The target is a DUF192 domain-containing protein from Actinomycetota, and the sequence used here may represent a single domain of it. Its binding site is formed mostly by loops, with smaller contributions from strand and helix.

Target sequence: MPWLLRDDKVLASVEVADSRSARRRGLLGRDGFEGVLLFEGTRSVHSVGMRFPIDVAFCDADMHVIKTMRVVPHRITVPVWSARHVLEAEAGSFARWGLTVGDQLEIRGEHPDH

Starting design, a helical minibinder of 68 residues: QNYGKVFKLKEDIELFKANVREIIKQFPDKMTKAQIAELYKLLDEADSDPKASERILEILKEVFGMQQ

Backbone model:
Amino acid sequence: MPWLLRDDKVLASVEVADSRSARRRGLLGRDGFEGVLLFEGTRSVHSVGMRFPIDVAFCDADMHVIKTMRVVPHRITVPVWSARHVLEAEAGSFARWGLTVGDQLEIRGEHPDH
Amino acid sequence: QNYGKVFKLKEDIELFKANVREIIKQFPDKMTKAQIAELYKLLDEADSDPKASERILEILKEVFGMQQ
């Protein structure tokens, strides 16, 4: 299971939407979520059918955070054309982690403990 | 996935429709005239046809690469 890091510190576990069904479903049908969901190759997301608000981060190819927003259920985001990846988390998560625009993030396939 | 499970309240579908109209107005150059016309038709049908919102999202995925 991958991990989301900033400055070599773990922020959250990562779930990767890496199948067609996973990308279509996203966080739909869930009543909450404790990690972060990663959509690779994406510039826009929607919250149609969501049961809770989410924090969304738009990242460039190097995982710099370009833009963040809170998305309430049943909305569509305006595409961020410089984005290559999107992170989704339960609303309030980014504030808890101090995640903000300008952060350099890393996705690591194993916990940073060697 | 289903209309009845997706929009439980009338307010939710109205907010969705308003958001789609906003997207059409902001990015007319990203869509063909035929796509825009189909989107407006689907918006009119969304209250009575449970598959209209699904088709709207399919069009937006084709145009913008929208996920989820």

Two target loop segments, Gly41 to Gly49 and His74 to Trp81, provide most of the surface. The binder's first and third helices lie against them, while its C-terminal tail forms backbone hydrogen bonds with target Ser44 and His46. All structures and binding effects described here are computed rather than measured. Each round is compared with the baseline, the best design up to that point.

The first round, D12L, is predicted to bind worse. Asp12, in the binder's first helix, rests against target His74, whereas the leucine variant cannot be placed reliably. A carboxylate may suit the polar imidazole better than a hydrocarbon does.

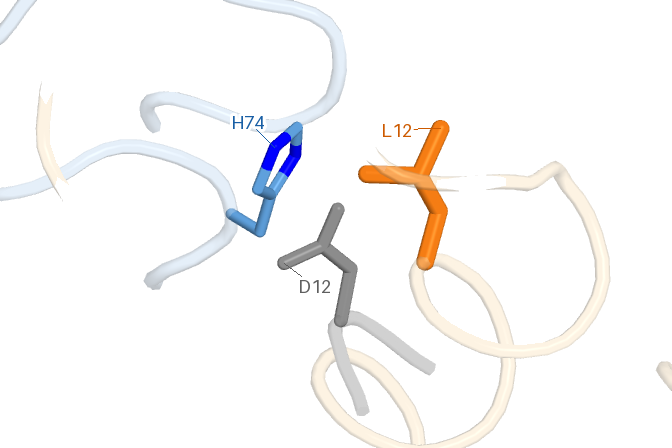
D12L beside target His74, with the old side chain in gray, the new one in orange and the target in blue. The close-ups each come from a single predicted structure, whose polar contacts are dashed; some don't hold up in repeat predictions, and the text doesn't count them.

Further along that helix, N19Y is also predicted to bind worse. Binder Asn19 hydrogen-bonds to the backbone of target Ile76. The variant has no dependable pose, but a bulky ring probably cannot reproduce so close an approach to the main chain.

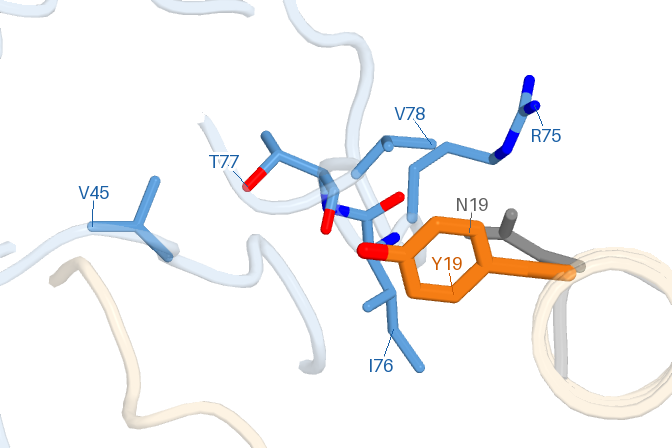
N19Y, laid onto the earlier design's pose, with target Val45 and Arg75 to Val78.

Round three pairs M66F with Q67N in the tail, and predicted binding worsens. Binder Met66 lies along target Ser44, Val45 and His46, while Gln67 touches target Arg23, Phe39 and Thr42 and pairs its backbone with Ser44 and His46. The new contacts are uncertain, and neither substitution can be blamed alone.

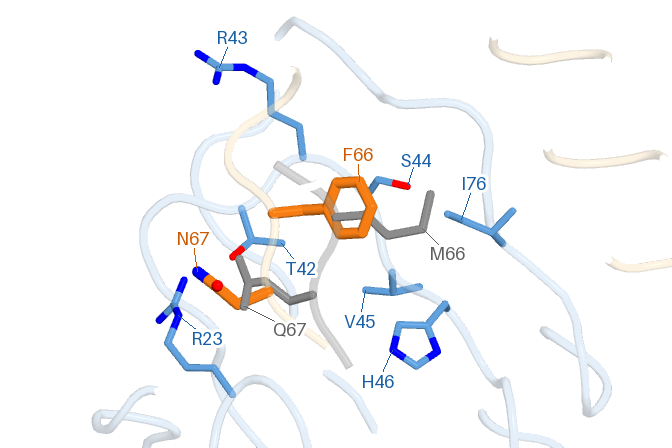
M66F and Q67N with target Arg23, Thr42 to His46, and Ile76.

With D12S, the design is expected to bind worse. Serine keeps the position facing target His74 polar, yet no reliable binding mode emerges. Since leucine and serine both fall short, aspartate's charge or shape may matter more than polarity alone.

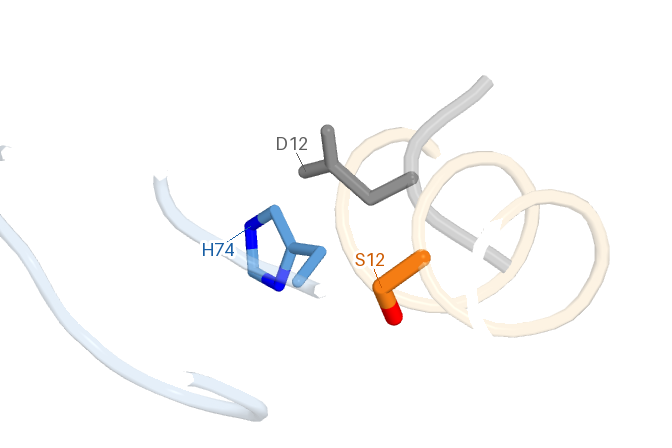
D12S next to target His74.

Q26M, in the first helix, is predicted to bind about as well as the baseline. Glutamine only grazes target Val78, and methionine settles against it. This added nonpolar contact brings no evident benefit, so the substitution is not kept.

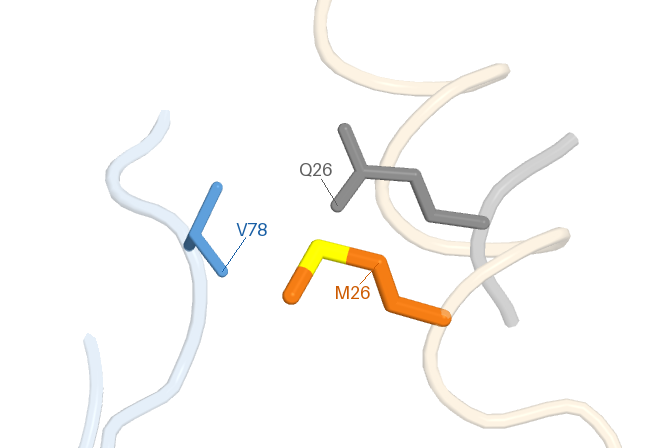
Q26M next to target Val78.

Round six tests F64K in the third helix, which is predicted to bind worse. Binder Phe64 sits against target Pro79 and Trp81, whose rings are natural partners for an aromatic side chain. Lysine's placement is unresolved, but a flexible, charged chain is probably a poor match for them.

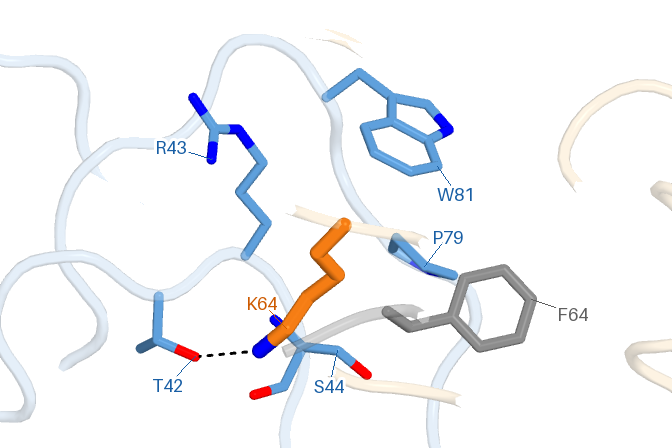
F64K with target Thr42 to Ser44, Pro79 and Trp81.

F7Y, in the binder's N-terminal loop, gives worse predicted binding. Phe7 leans on target His74, and the tyrosine variant lacks a trustworthy pose. The only chemical difference is a hydroxyl, which may be hard to accommodate here.

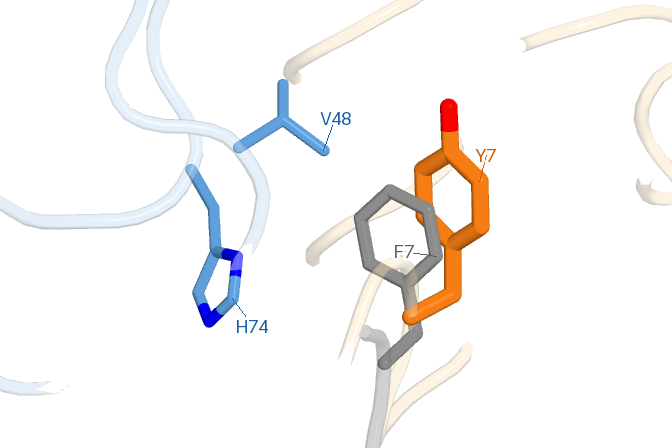
F7Y near target Val48 and His74.

The charge reversal E54K leaves predicted binding essentially unchanged. Neither side chain at this third-helix position keeps a steady contact with the target, which is consistent with that tolerance. The starting design remains the baseline.

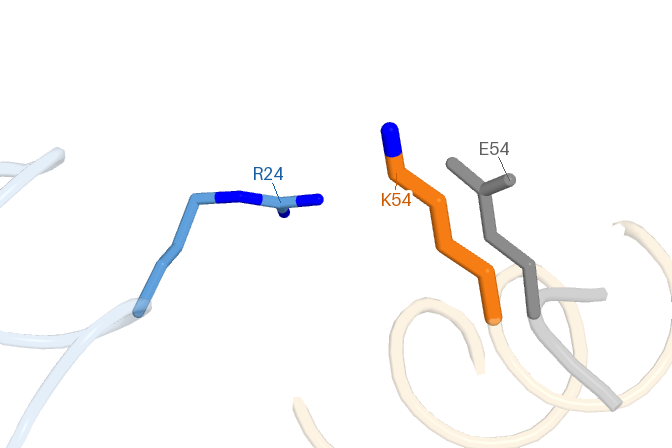
E54K with target Arg24.

Round nine, N19D, is predicted to bind far better. Binder Asp19 retains the hydrogen bond to the backbone of target Ile76 and adds both packing and a salt bridge with target Arg75. Aspartate is nearly the same size as asparagine, so it appears to supply a complementary charge without spoiling the fit. Elsewhere, binder Ile23 gains contact with target Pro79, and binder Leu60 with target Ile76. This variant becomes the baseline.

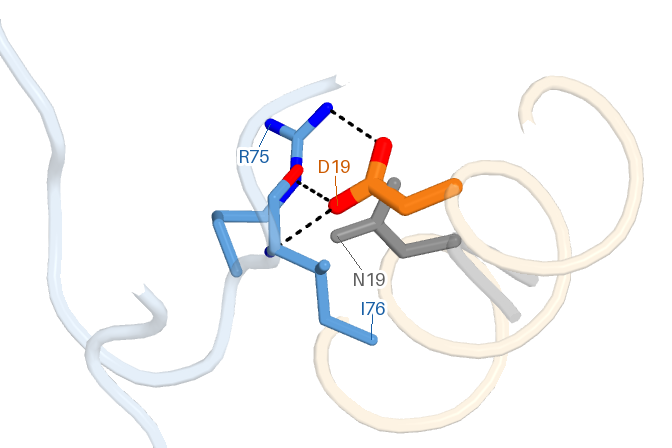
N19D with target Arg75 and Ile76.

From there, D19K is predicted to bind far worse. It removes the carboxylate that pairs with target Arg75. Although the resulting pose is uncertain, repulsion between the two positive side chains is a plausible further cost.

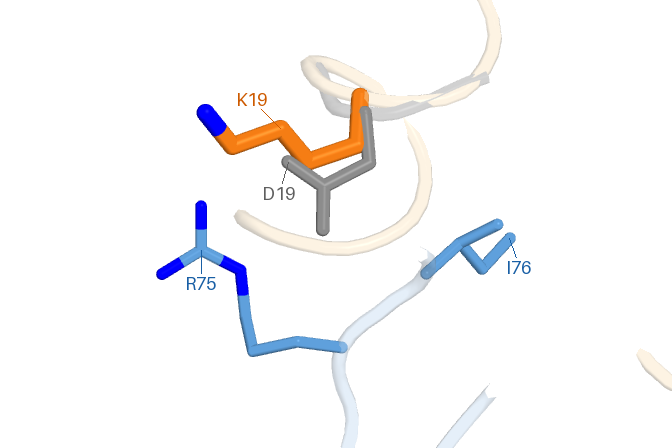
D19K, superimposed on the earlier design's pose, with target Arg75 and Ile76.

At the binder's C-terminus, Q68R makes little difference to predicted binding. In the baseline, Gln68 shares a backbone hydrogen bond with target Arg23 and touches target Arg25, Gly26, Leu28 and His46. Arginine instead contacts His46, hydrogen-bonds to its backbone and forms a salt bridge with target Glu88. The gains and losses may cancel, and glutamine stays.

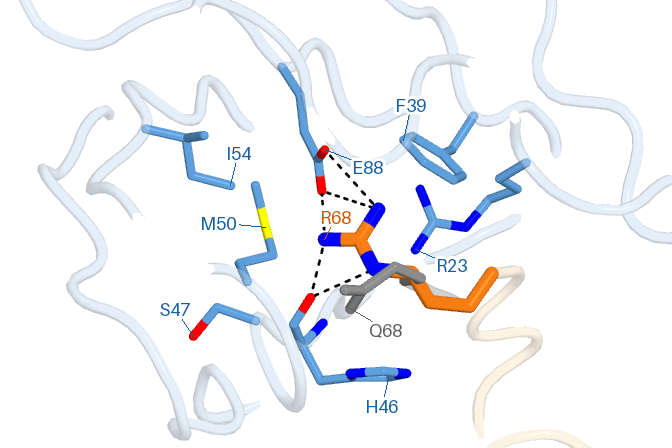
Q68R among target residues including Arg23, Phe39, His46 and Glu88.

Round twelve introduces D19L, and the design is expected to bind far worse. No reliable pose is obtained, but a leucine side chain can offer neither the salt bridge to target Arg75 nor the hydrogen bond to Ile76. Hydrophobic bulk seems no replacement for these polar interactions.

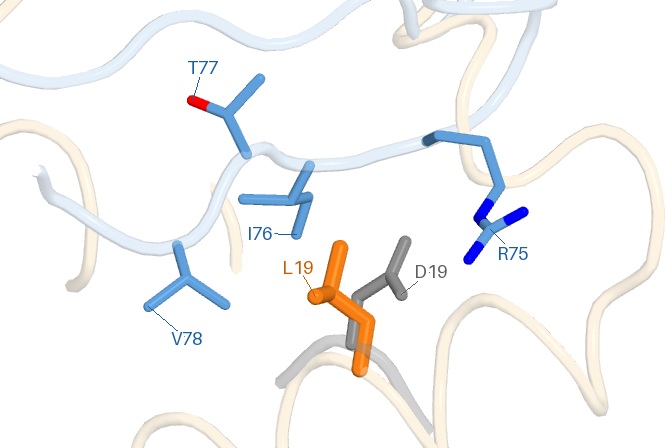
D19L, laid onto the earlier design's pose, with target Arg75 to Val78.

F64L and G65P together are predicted to bind far worse. In the baseline, binder Phe64 covers target Pro79 and Trp81, and the adjacent Gly65 merely brushes target Thr42 and Ser44. The variant cannot be positioned with confidence. Loss of the aromatic ring, proline's restriction of the backbone entering the tail, or both could be responsible.

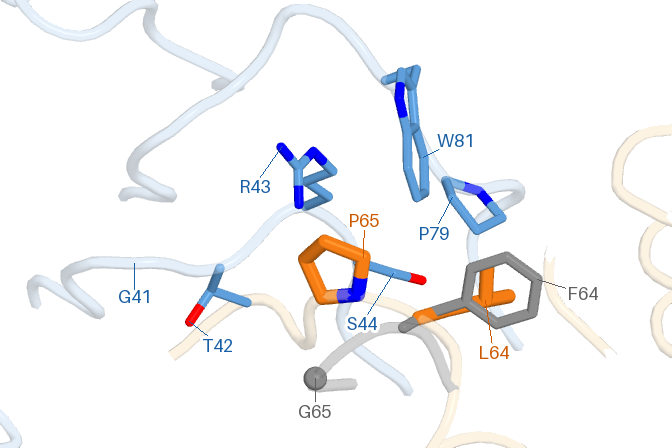
F64L and G65P, overlaid on the earlier design's pose, with target Gly41 to Ser44, Pro79 and Trp81.

Round fourteen repeats F7Y on the Asp19 baseline, where it is again predicted to bind worse. Here binder Phe7 contacts both target Val48 and His74, whereas tyrosine makes no lasting contact. Agreement across two backgrounds suggests that this patch prefers the less polar ring.

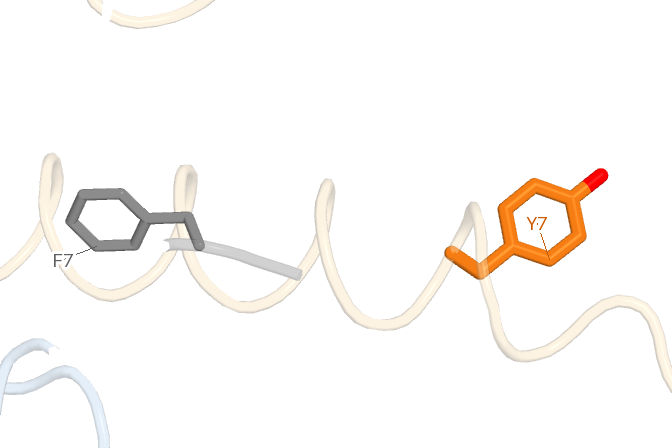
F7Y, with the old binder laid onto the new pose and no target residue close enough to draw.

I23V in the first helix, combined with Q67K in the tail, is predicted to bind better. Binder Val23 keeps isoleucine's contacts with target Val78 and Pro79 but no longer reaches Ile76. Binder Lys67 preserves the packing on target Phe39 and Thr42 and the backbone pairing with Ser44 and His46, while giving up Arg23. Binder Asp19 also loses its packing on target Arg75, though not the salt bridge, and binder Gln68 releases target Arg23 and Gly26. These losses do not explain the improvement, and neither substitution can be credited alone. Both pass into the baseline.

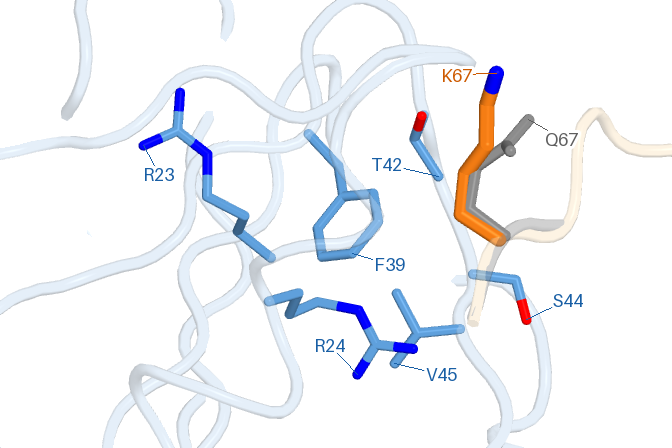
Q67K with target Arg23, Arg24, Phe39, Thr42, Ser44 and Val45.

Round sixteen, K67N, is predicted to bind better still and is carried forward. Binder Asn67 keeps the contact with target Phe39, exchanges Thr42 for Val45 and Glu88, and replaces lysine's backbone pairing with hydrogen bonds to target Glu88 and the His46 backbone. Main-chain pairing now appears earlier in the binder, linking its Phe64 to target Arg43 and its Gly65 to target Ser44. The short amide may allow the tail to seat more favorably, outweighing the contacts that binder Glu22 and Val23 lose with target Val78, and binder Phe27 with target Trp81. Asn67 was also part of round three, so that poorer result may reflect M66F or the different background.

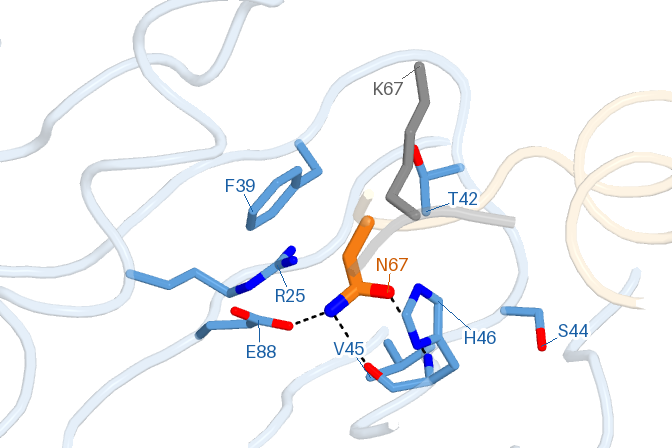
K67N among target residues including Phe39, Ser44, Val45, His46 and Glu88.

D19E together with N67H is predicted to bind far worse, and the baseline stands. Binder Glu19 maintains the salt bridge to target Arg75 and the hydrogen bond to Ile76. Binder His67 still meets target Phe39 and the His46 backbone, but hydrogen-bonds to target Arg23 and leaves Glu88 and Val45. Binder Val20, Val23 and Phe27 gain packing, yet the third helix gives ground: its Leu57 and Leu60 part from target Ile76, and its Phe64 loses the bond to target Arg43. The larger side chains may shift the binder's seating, although their effects cannot be separated.

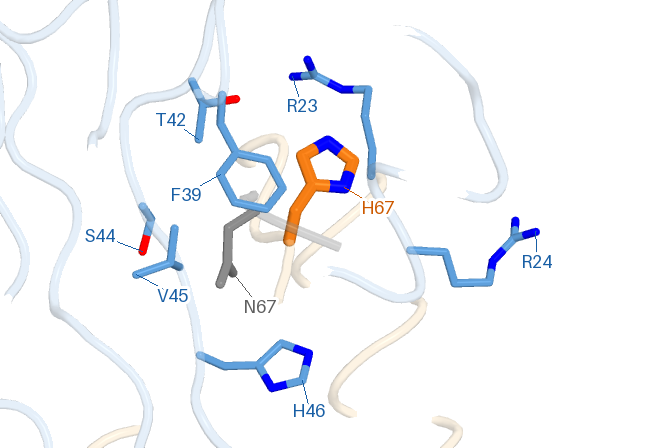
N67H with target residues including Arg23, Phe39, Ser44 and His46.

The best design of the series is therefore that of round sixteen. It differs from the start by N19D, I23V and Q67N, and is predicted to bind far better than the starting design.

Final sequence: QNYGKVFKLKEDIELFKADVREVIKQFPDKMTKAQIAELYKLLDEADSDPKASERILEILKEVFGMNQ

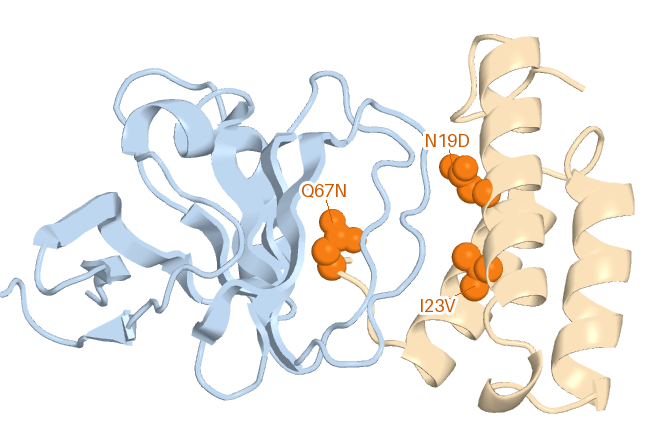
The whole final complex, with the target in pale blue, the binder in pale orange and the side chains that differ from the start as orange spheres.

For this target, the predictions favor a binder with two short polar anchors. The clearest is aspartate at position 19, which engages both the charge of target Arg75 and the backbone of Ile76. The other is asparagine at position 67, which, alongside binder Asp19, Val23 and Met66, gives the best predicted result and bonds to target Glu88 and the His46 backbone. Around these anchors, the binder's nonpolar Phe16, Leu57 and Leu60 cover the target's Val48 and Ile76 patch, and its Val23, Phe27 and Phe64 cover the stretch formed by target Val78, Pro79 and Trp81. Target His74 is best served by phenylalanine at binder position 7 and aspartate at 12.

The predictions disfavor bulky, hydrophobic or positive residues at binder position 19, tyrosine at 7, leucine or serine at 12, and lysine at 64. Keeping binder Gly65 and Met66 and avoiding larger anchors is also prudent, though that evidence comes only from paired substitutions. Binder positions 26, 54 and 68 tolerate the changes tried, and there an added contact or salt bridge does not by itself improve predicted binding.